The target is a calcium-binding protein from Cupriavidus.

Target sequence: MAKRRIDSKREQRISMEIVVDAYTEEECAMAWYCHLEETLSFPFEARVRQTLAASPLRVSEQVCVTGLAHDQLCRFAIFVRAQHNQRDLVVPLAQLVPLRANQSTRLAVSDWHYWCDQGYSF

Starting nanobody, numbered sequentially along the chain rather than by an antibody scheme: QVQLQESGGGLVQAGGSLRLSCAASGSIYGIFYSGWYRQAPGKQRELLASIKAYGNTYYADSVKDRFTISRDNAKNTVYLQINSLKPEDTAVYYCNSLITLEEGTAGDYWGQGTQVTVSS

A model of the two together, with the target as the first chain:
Amino acid sequence: MAKRRIDSKREQRISMEIVVDAYTEEECAMAWYCHLEETLSFPFEARVRQTLAASPLRVSEQVCVTGLAHDQLCRFAIFVRAQHNQRDLVVPLAQLVPLRANQSTRLAVSDWHYWCDQGYSF
Amino acid sequence: QVQLQESGGGLVQAGGSLRLSCAASGSIYGIFYSGWYRQAPGKQRELLASIKAYGNTYYADSVKDRFTISRDNAKNTVYLQINSLKPEDTAVYYCNSLITLEEGTAGDYWGQGTQVTVSS
């Protein structure tokens, strides 16, 4: 588990721009989903940064992220659609680091990594 | 075809305990997350607890300290231990899981529910 470090700039952006007025777990999930839907530019290339038993992806593999998964799949985390070796997968966004993506996409994914790494939940 | 099957519900006296199980079957690669919900007649379905692939858990304030969620990855089964039961805990209890299929896609699955009835 990553050591918790406060990034006051990210904290302010998350609280004031992303999850503003979200008071429940469901509102928080929708707030993140809507923020990422508005901000991420699809498609983008990404590298796998961690393994998960439930995900077939391994560290250092590259994927093409093609969109967010359906919001009903994103109750407790953000999932994306990704292509790997000509197969369509659904994997957590937290598993991926953008490559050759625009600045808004890189920042938004970085903020999501921060949220997850701090142990914040919805 | 993936199916979720709840079990462990029933009639119990106030102060008692039950252990609910939610077993997933089918061509499953893995489970990203599971959640337990309940719905009493005339009320909205409410989230009680969840557990993610990394083991992170969440509990609603109404059940914190009385309920415990856990999972057995080898059996593709999620459990909810429900202790110190009160008549207001009477409801149908549902499990929900985001499951990765062996083909690589994922789906959001719900069980049929198990009745918990707490008598005074």
């Amino acid at each position: 588990m990553a050591k918790r470090r406060i990034d006051s700039k990210r904290e302010q952006r998350i609280s004031m721009e992303i999850v503003v007025d979200a008071y429940t777990e469901e509102e928080c999930a929708m707030a993140w989903y809507c923020h990422l839907e508005e901000t991420l530019s699809f498609p983008f290339e990404a590298r796998v940064r961690q393994t998960l038993a439930a995900s077939p992806l391994r560290v250092s593999e590259q994927v093409c992220v093609t969109g967010l998964a359906h919001d009903q799949l994103c109750r407790f985390a953000i999932f994306v659609r990704a292509q790997h070796n000509q197969r369509d997968l659904v994997v957590p966004l937290a598993q991926l680091v953008p490559l050759r993506a625009n600045q808004s996409t890189r920042l938004a994914v970085s903020d999501w990594h921060y949220w997850c790494d701090q142990g914040y939940s919805f | 075809q993936v199916q979720l099957q709840e079990s462990g519900g029933g009639l119990v006296q106030a102060g008692g305990s039950l252990r609910l199980s939610c077993a997933a079957s089918g061509s499953i690669y893995g489970i990203f997350y599971s959640g337990w919900y309940r719905q009493a007649p005339g009320k909205q379905r409410e989230l009680l607890a969840s557990i993610k692939a990394y083991g992170n858990t969440y509990y609603a304030d109404s059940v914190k300290d009385r309920f415990t969620i856990s999972r057995d990855n080898a059996k593709n089964t999620v459990y909810l231990q429900i202790n110190s039961l009160k008549p207001e805990d009477t409801a149908v209890y549902y499990c929900n899981s985001l499951i990765t299929l062996e083909e690589g896609t994922a789906g959001d699955y719900w069980g049929q529910g198990t009745q918990v009835t707490v008598s005074s």

All structures here are models, and every effect on binding is a computed estimate that no experiment has tested.

Would you expect S50R to loosen this binder's hold on the target? No, it is predicted to tighten it. In CDR2, the binder's S50 rests against F76 in a target loop. Arginine keeps that contact and also forms a salt bridge with E25 on a target helix. The new charge pairing probably explains the gain, even though the binder's Y33 and K52 lose hydrogen bonds to the target backbone. S50R is carried forward into the running best.

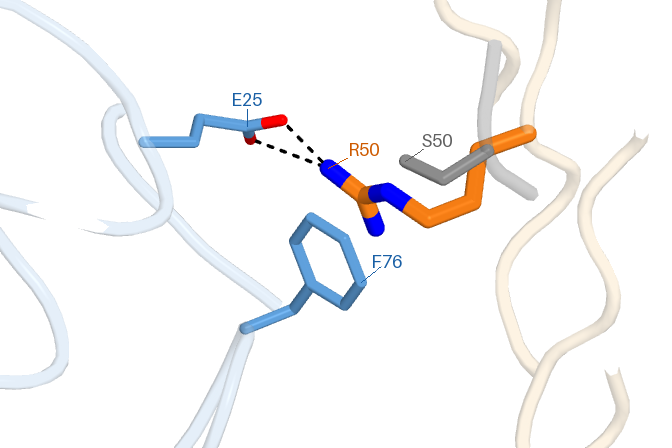
S50R beside target E25 and F76, with the old side chain in gray, the new one in orange and the target's residues in blue. In every panel, a dashed line is a polar contact in that particular model; the text goes by what most predictions agree on, which may be fewer bonds.

Suppose F32L were present. Would the nanobody become a poorer binder? Yes, a poorer one in the model. The CDR1 residue F32 lies against target A54, S55, F79 and P92, a largely nonpolar patch. Leucine is also hydrophobic but no longer reaches S55, so it may fill the space a little less well. The running best keeps F32.

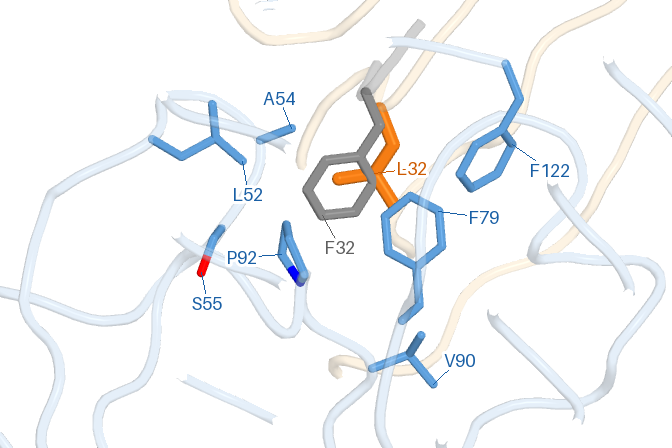
F32L among target A54, S55, F79 and P92.

I'd welcome your opinion on whether Y58D pushes affinity up or down. Neither direction, the prediction suggests. The binder's Y58, in CDR2, only grazes target E25, and aspartate only grazes target S121. Trading one marginal contact for another seems to matter little, and the substitution is not kept.

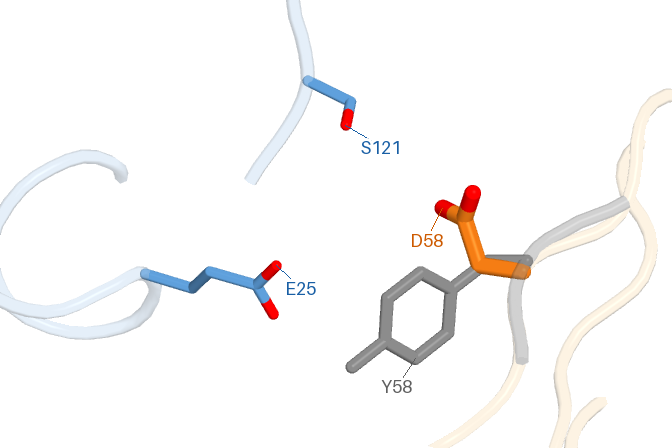
Y58D near target E25 and S121.

Can you tell me whether G104V+D108Y improves or worsens binding? It worsens predicted binding greatly. In the running best's CDR3, G104 makes a backbone-to-backbone hydrogen bond with V90 on a target strand, and D108 forms a salt bridge with target R75. With both substitutions, the nanobody cannot be placed reliably on the target. Valine may restrict a backbone that needs glycine's freedom, and tyrosine lacks the charge to pair with R75, but their effects cannot be separated. Both are dropped.

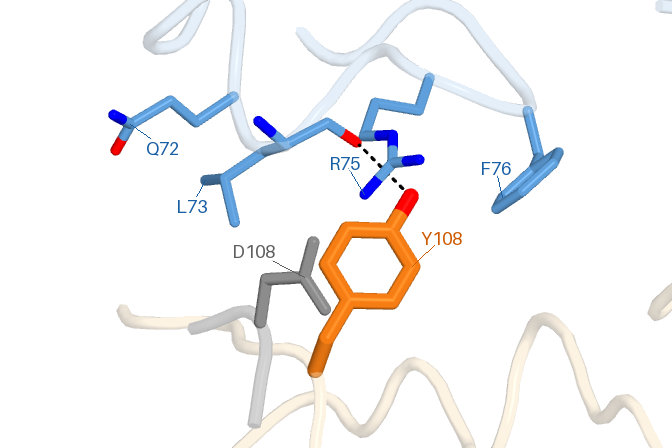
D108Y with target Q72, L73, R75 and F76.

If we make Y58R, do we lose affinity? No, we are predicted to gain it. Where tyrosine merely brushed target E25, arginine lies against it, forms a salt bridge with it and hydrogen-bonds to target S121. The binder's R50 gives up its own bridge to E25, while its Y33 regains a hydrogen bond to the backbone of target L73 and adds contacts with R75 and F79. A long, positive side chain appears well placed here to serve the target's glutamate. Y58R joins the running best.

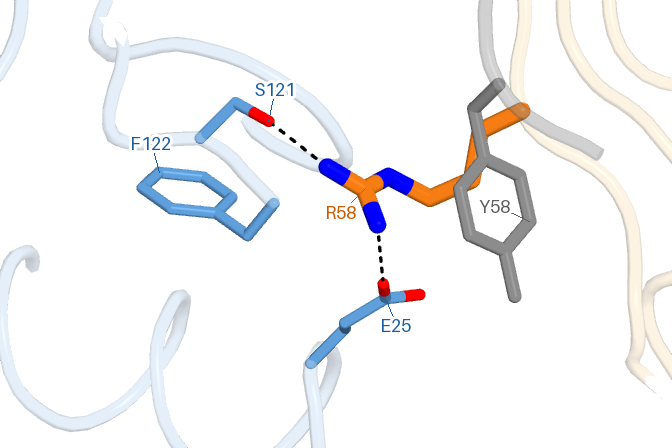
Y58R with target E25, S121 and F122.

Would you expect the reversion R50S to loosen the hold on the target? No, the modeled hold is about unchanged. The binder's R50 now just rests on target F76, and serine does the same. With the binder's R58 pairing with E25, the charge that seemed to help at position 50 has probably become redundant. The reversion brings no advantage, so R50 stays.

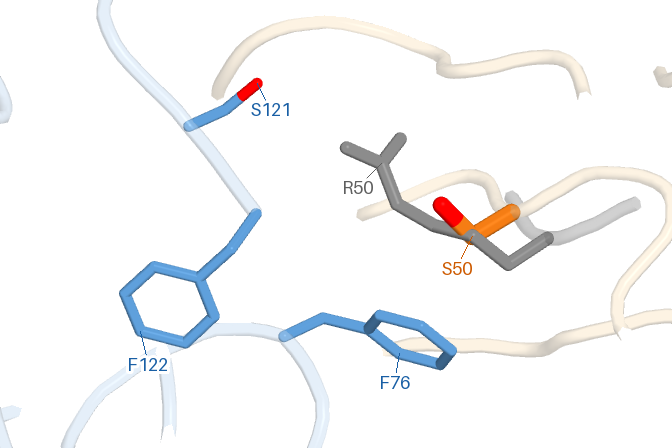
R50S near target F76, S121 and F122.

Suppose we introduce Y29D+Y33F. Would that make a poorer binder? Yes, a far poorer one by prediction. In CDR1, Y29 lies against target loop residues A54 and P56, while Y33 touches target R75, F76 and F79 and hydrogen-bonds to the L73 backbone. The variant has no trustworthy modeled placement. Aspartate would bring charge to a nonpolar surface, and phenylalanine has no hydroxyl to donate a hydrogen bond, so either or both could be responsible. Neither is kept.

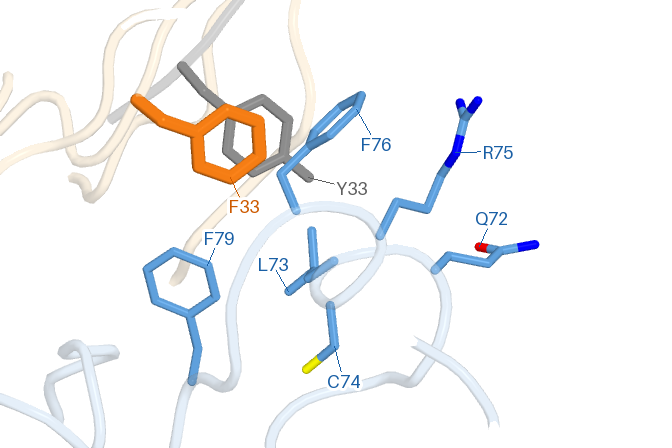
Y33F with target L73, R75, F76 and F79.

What is your opinion of F32L now that the binder carries R58: does it push affinity up or down? Neither way this time, according to the model. Leucine again keeps target A54, F79 and P92 and misses S55, and the binder's A53 loses touch with the target's A53. The contacts do not explain why the outcome differs from the earlier trial. Leucine seems at best an adequate stand-in, and F32 remains.

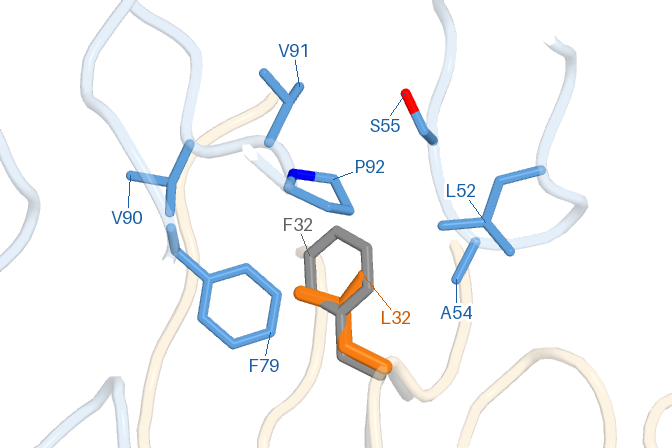
F32L surrounded by target A54, S55, F79 and P92.

Does R58S improve or worsen binding to the target? It is predicted to worsen it. The binder's R58 pairs with target E25 and hydrogen-bonds to S121, whereas the short serine makes no lasting contact with the target. The binder's R50 resumes its salt bridge to E25, but that apparently falls short of compensating, and its Y33 loses contact with target R75. The running best keeps R58.

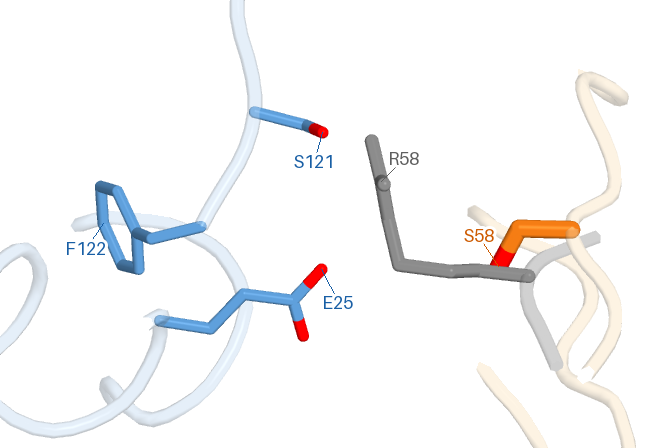
R58S near target E25, S121 and F122.

If we make F32V, do we lose affinity? Yes, predicted affinity falls sharply. Valine still touches target A54 and F79 but reaches neither S55 nor P92. Next door, the binder's Y33 loses its hydrogen bond to target L73 and its contacts with R75 and F79, although R50 regains the bridge to E25. Taken with the leucine results, this suggests that position 32 needs bulk as well as hydrophobicity. The substitution is discarded.

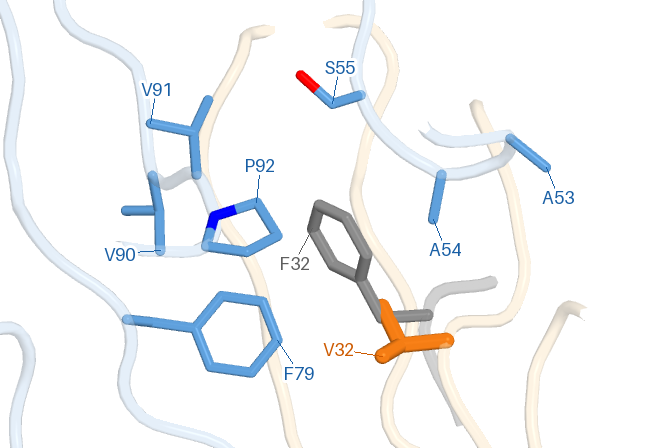
F32V among target A54, S55, F79 and P92.

Would you expect R58Q to loosen the binder's grip? Yes, the computed grip is much looser. Glutamine hydrogen-bonds to target E25 but cannot form a salt bridge, and the bond to S121 disappears. The binder's Y33 also loses its contacts with target L73, R75 and F79. Unlike in the serine variant, R50 does not pick up E25, which may be why this loss is larger. The binder retains R58.

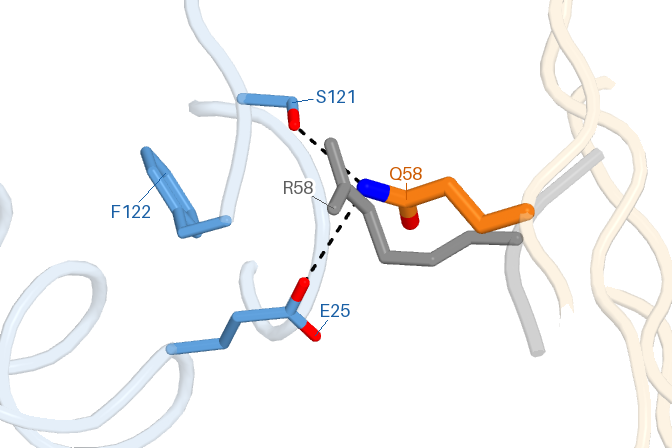
R58Q with target E25, S121 and F122.

Suppose Y29R were present. Would the design bind more poorly? Yes, far more poorly in the prediction. The binder's Y29 covers target A54 and P56, but arginine touches only P56, and the binder's A53 parts from the target's A53. A flat aromatic ring probably suits this alanine and proline surface better than a flexible, charged chain does. Y29 stays.

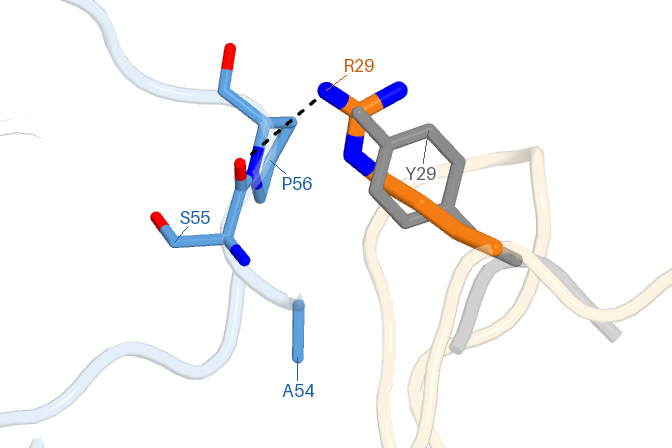
Y29R beside target A54, S55 and P56.

I'd welcome your view on whether Y33E moves affinity up or down. Down, and by a large predicted margin. Of the binder tyrosine's contacts with target L73, R75, F76 and F79, glutamate keeps only F76. The binder's framework residue L47 and CDR2 residue K52 also stop resting on F76, and its A53 leaves the target's A53. A carboxylate is probably a poor fit among these hydrophobic side chains, even with R75 nearby. Y33 is retained.

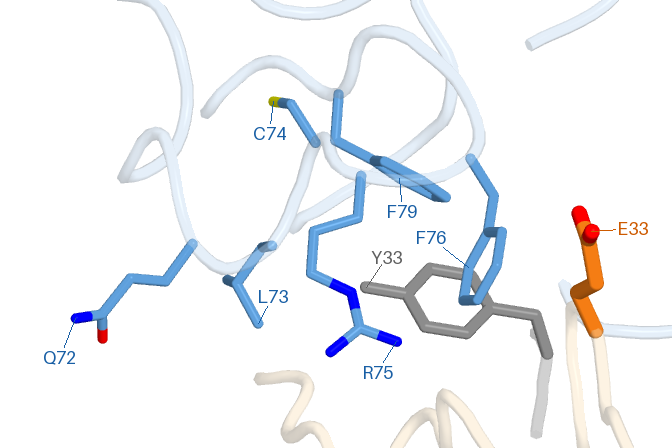
Y33E with target L73, R75, F76 and F79.

Can you tell me whether Y54E+G107D improves or worsens binding? It improves it in the model. In CDR2, Y54 lies against target L52 and A53 and hydrogen-bonds to the latter's backbone, while glutamate only skims L52. In CDR3, G107 lightly touches target L73, and aspartate lightly touches both Q72 and L73. The binder's D108 gains a hydrogen bond to target Q72. That bond may help, but with position 54 losing contacts the gain is not well explained, and neither substitution can be credited alone. Both enter the running best.

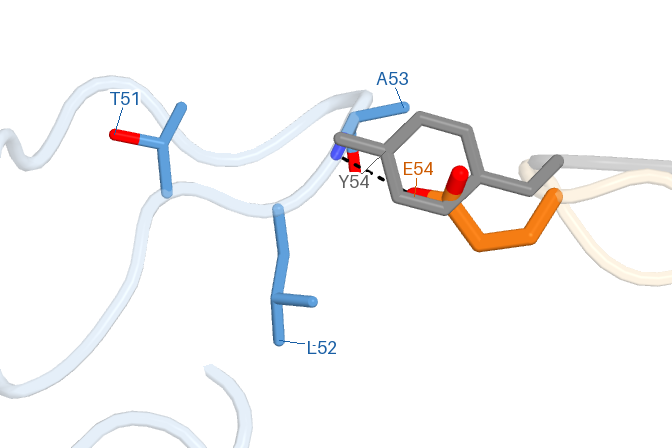
Y54E near target T51, L52 and A53.

If we make E102Y, do we lose affinity? No, predicted affinity holds about steady. This CDR3 position only brushes R87 on a target strand, whether it carries glutamate or tyrosine, so it probably contributes little either way. The running best keeps E102.

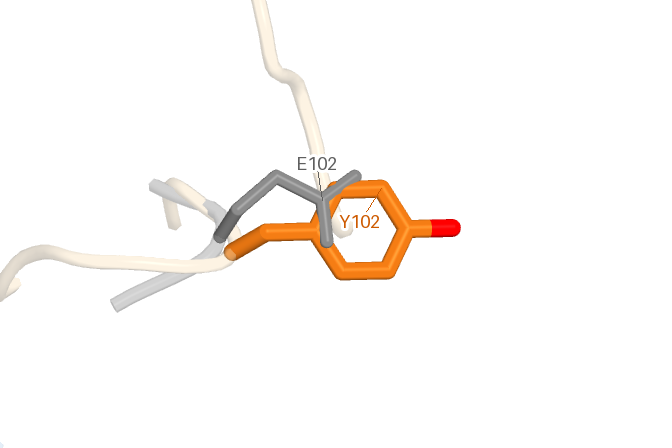
E102Y, with no target residue close enough to be drawn.

The best design overall carries S50R+Y54E+Y58R+G107D. It is predicted to bind far better than the starting nanobody, and its interface is modeled with confidence.

Its sequence: QVQLQESGGGLVQAGGSLRLSCAASGSIYGIFYSGWYRQAPGKQRELLARIKAEGNTRYADSVKDRFTISRDNAKNTVYLQINSLKPEDTAVYYCNSLITLEEGTADDYWGQGTQVTVSS

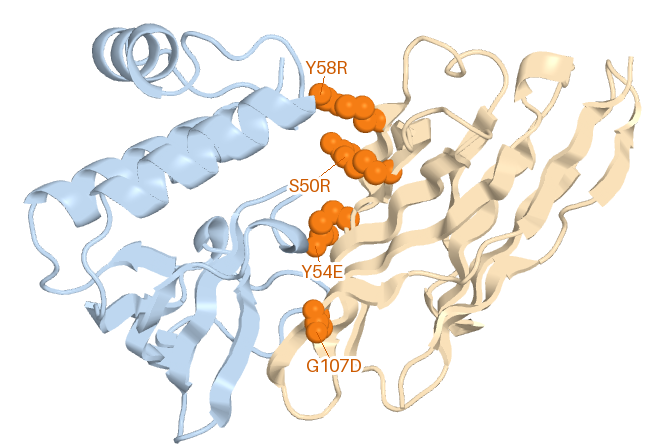
The whole final complex, with the target in pale blue, the binder in pale orange and side chains that differ from the start as orange spheres.

For this target, the predictions favor large aromatic side chains in the binder's CDR1: Y29 over target A54 to P56, F32 against A54, S55, F79 and P92, and Y33 against F76 and F79 with a hydrogen bond to the L73 backbone. They also favor a positive partner for target E25, best supplied by arginine at binder position 58. Once that is present, position 50 can rest on F76 as either arginine or serine.

In CDR3, the models support keeping G104 and the acidic D108, which pairs with target R75, though the two were only changed together. E54 and D107 are likewise favored only as a pair, and position 102 looks tolerant. The binder's L47 and K52 on target F76, L98 on L73 and F79, T100 on A54, E103 on R87 and A106 on V90 also form part of the interface but were never varied.

The predictions argue against charged replacements for binder Y29 or Y33, a small side chain at position 32, and trading the binder's R58 for a neutral polar residue.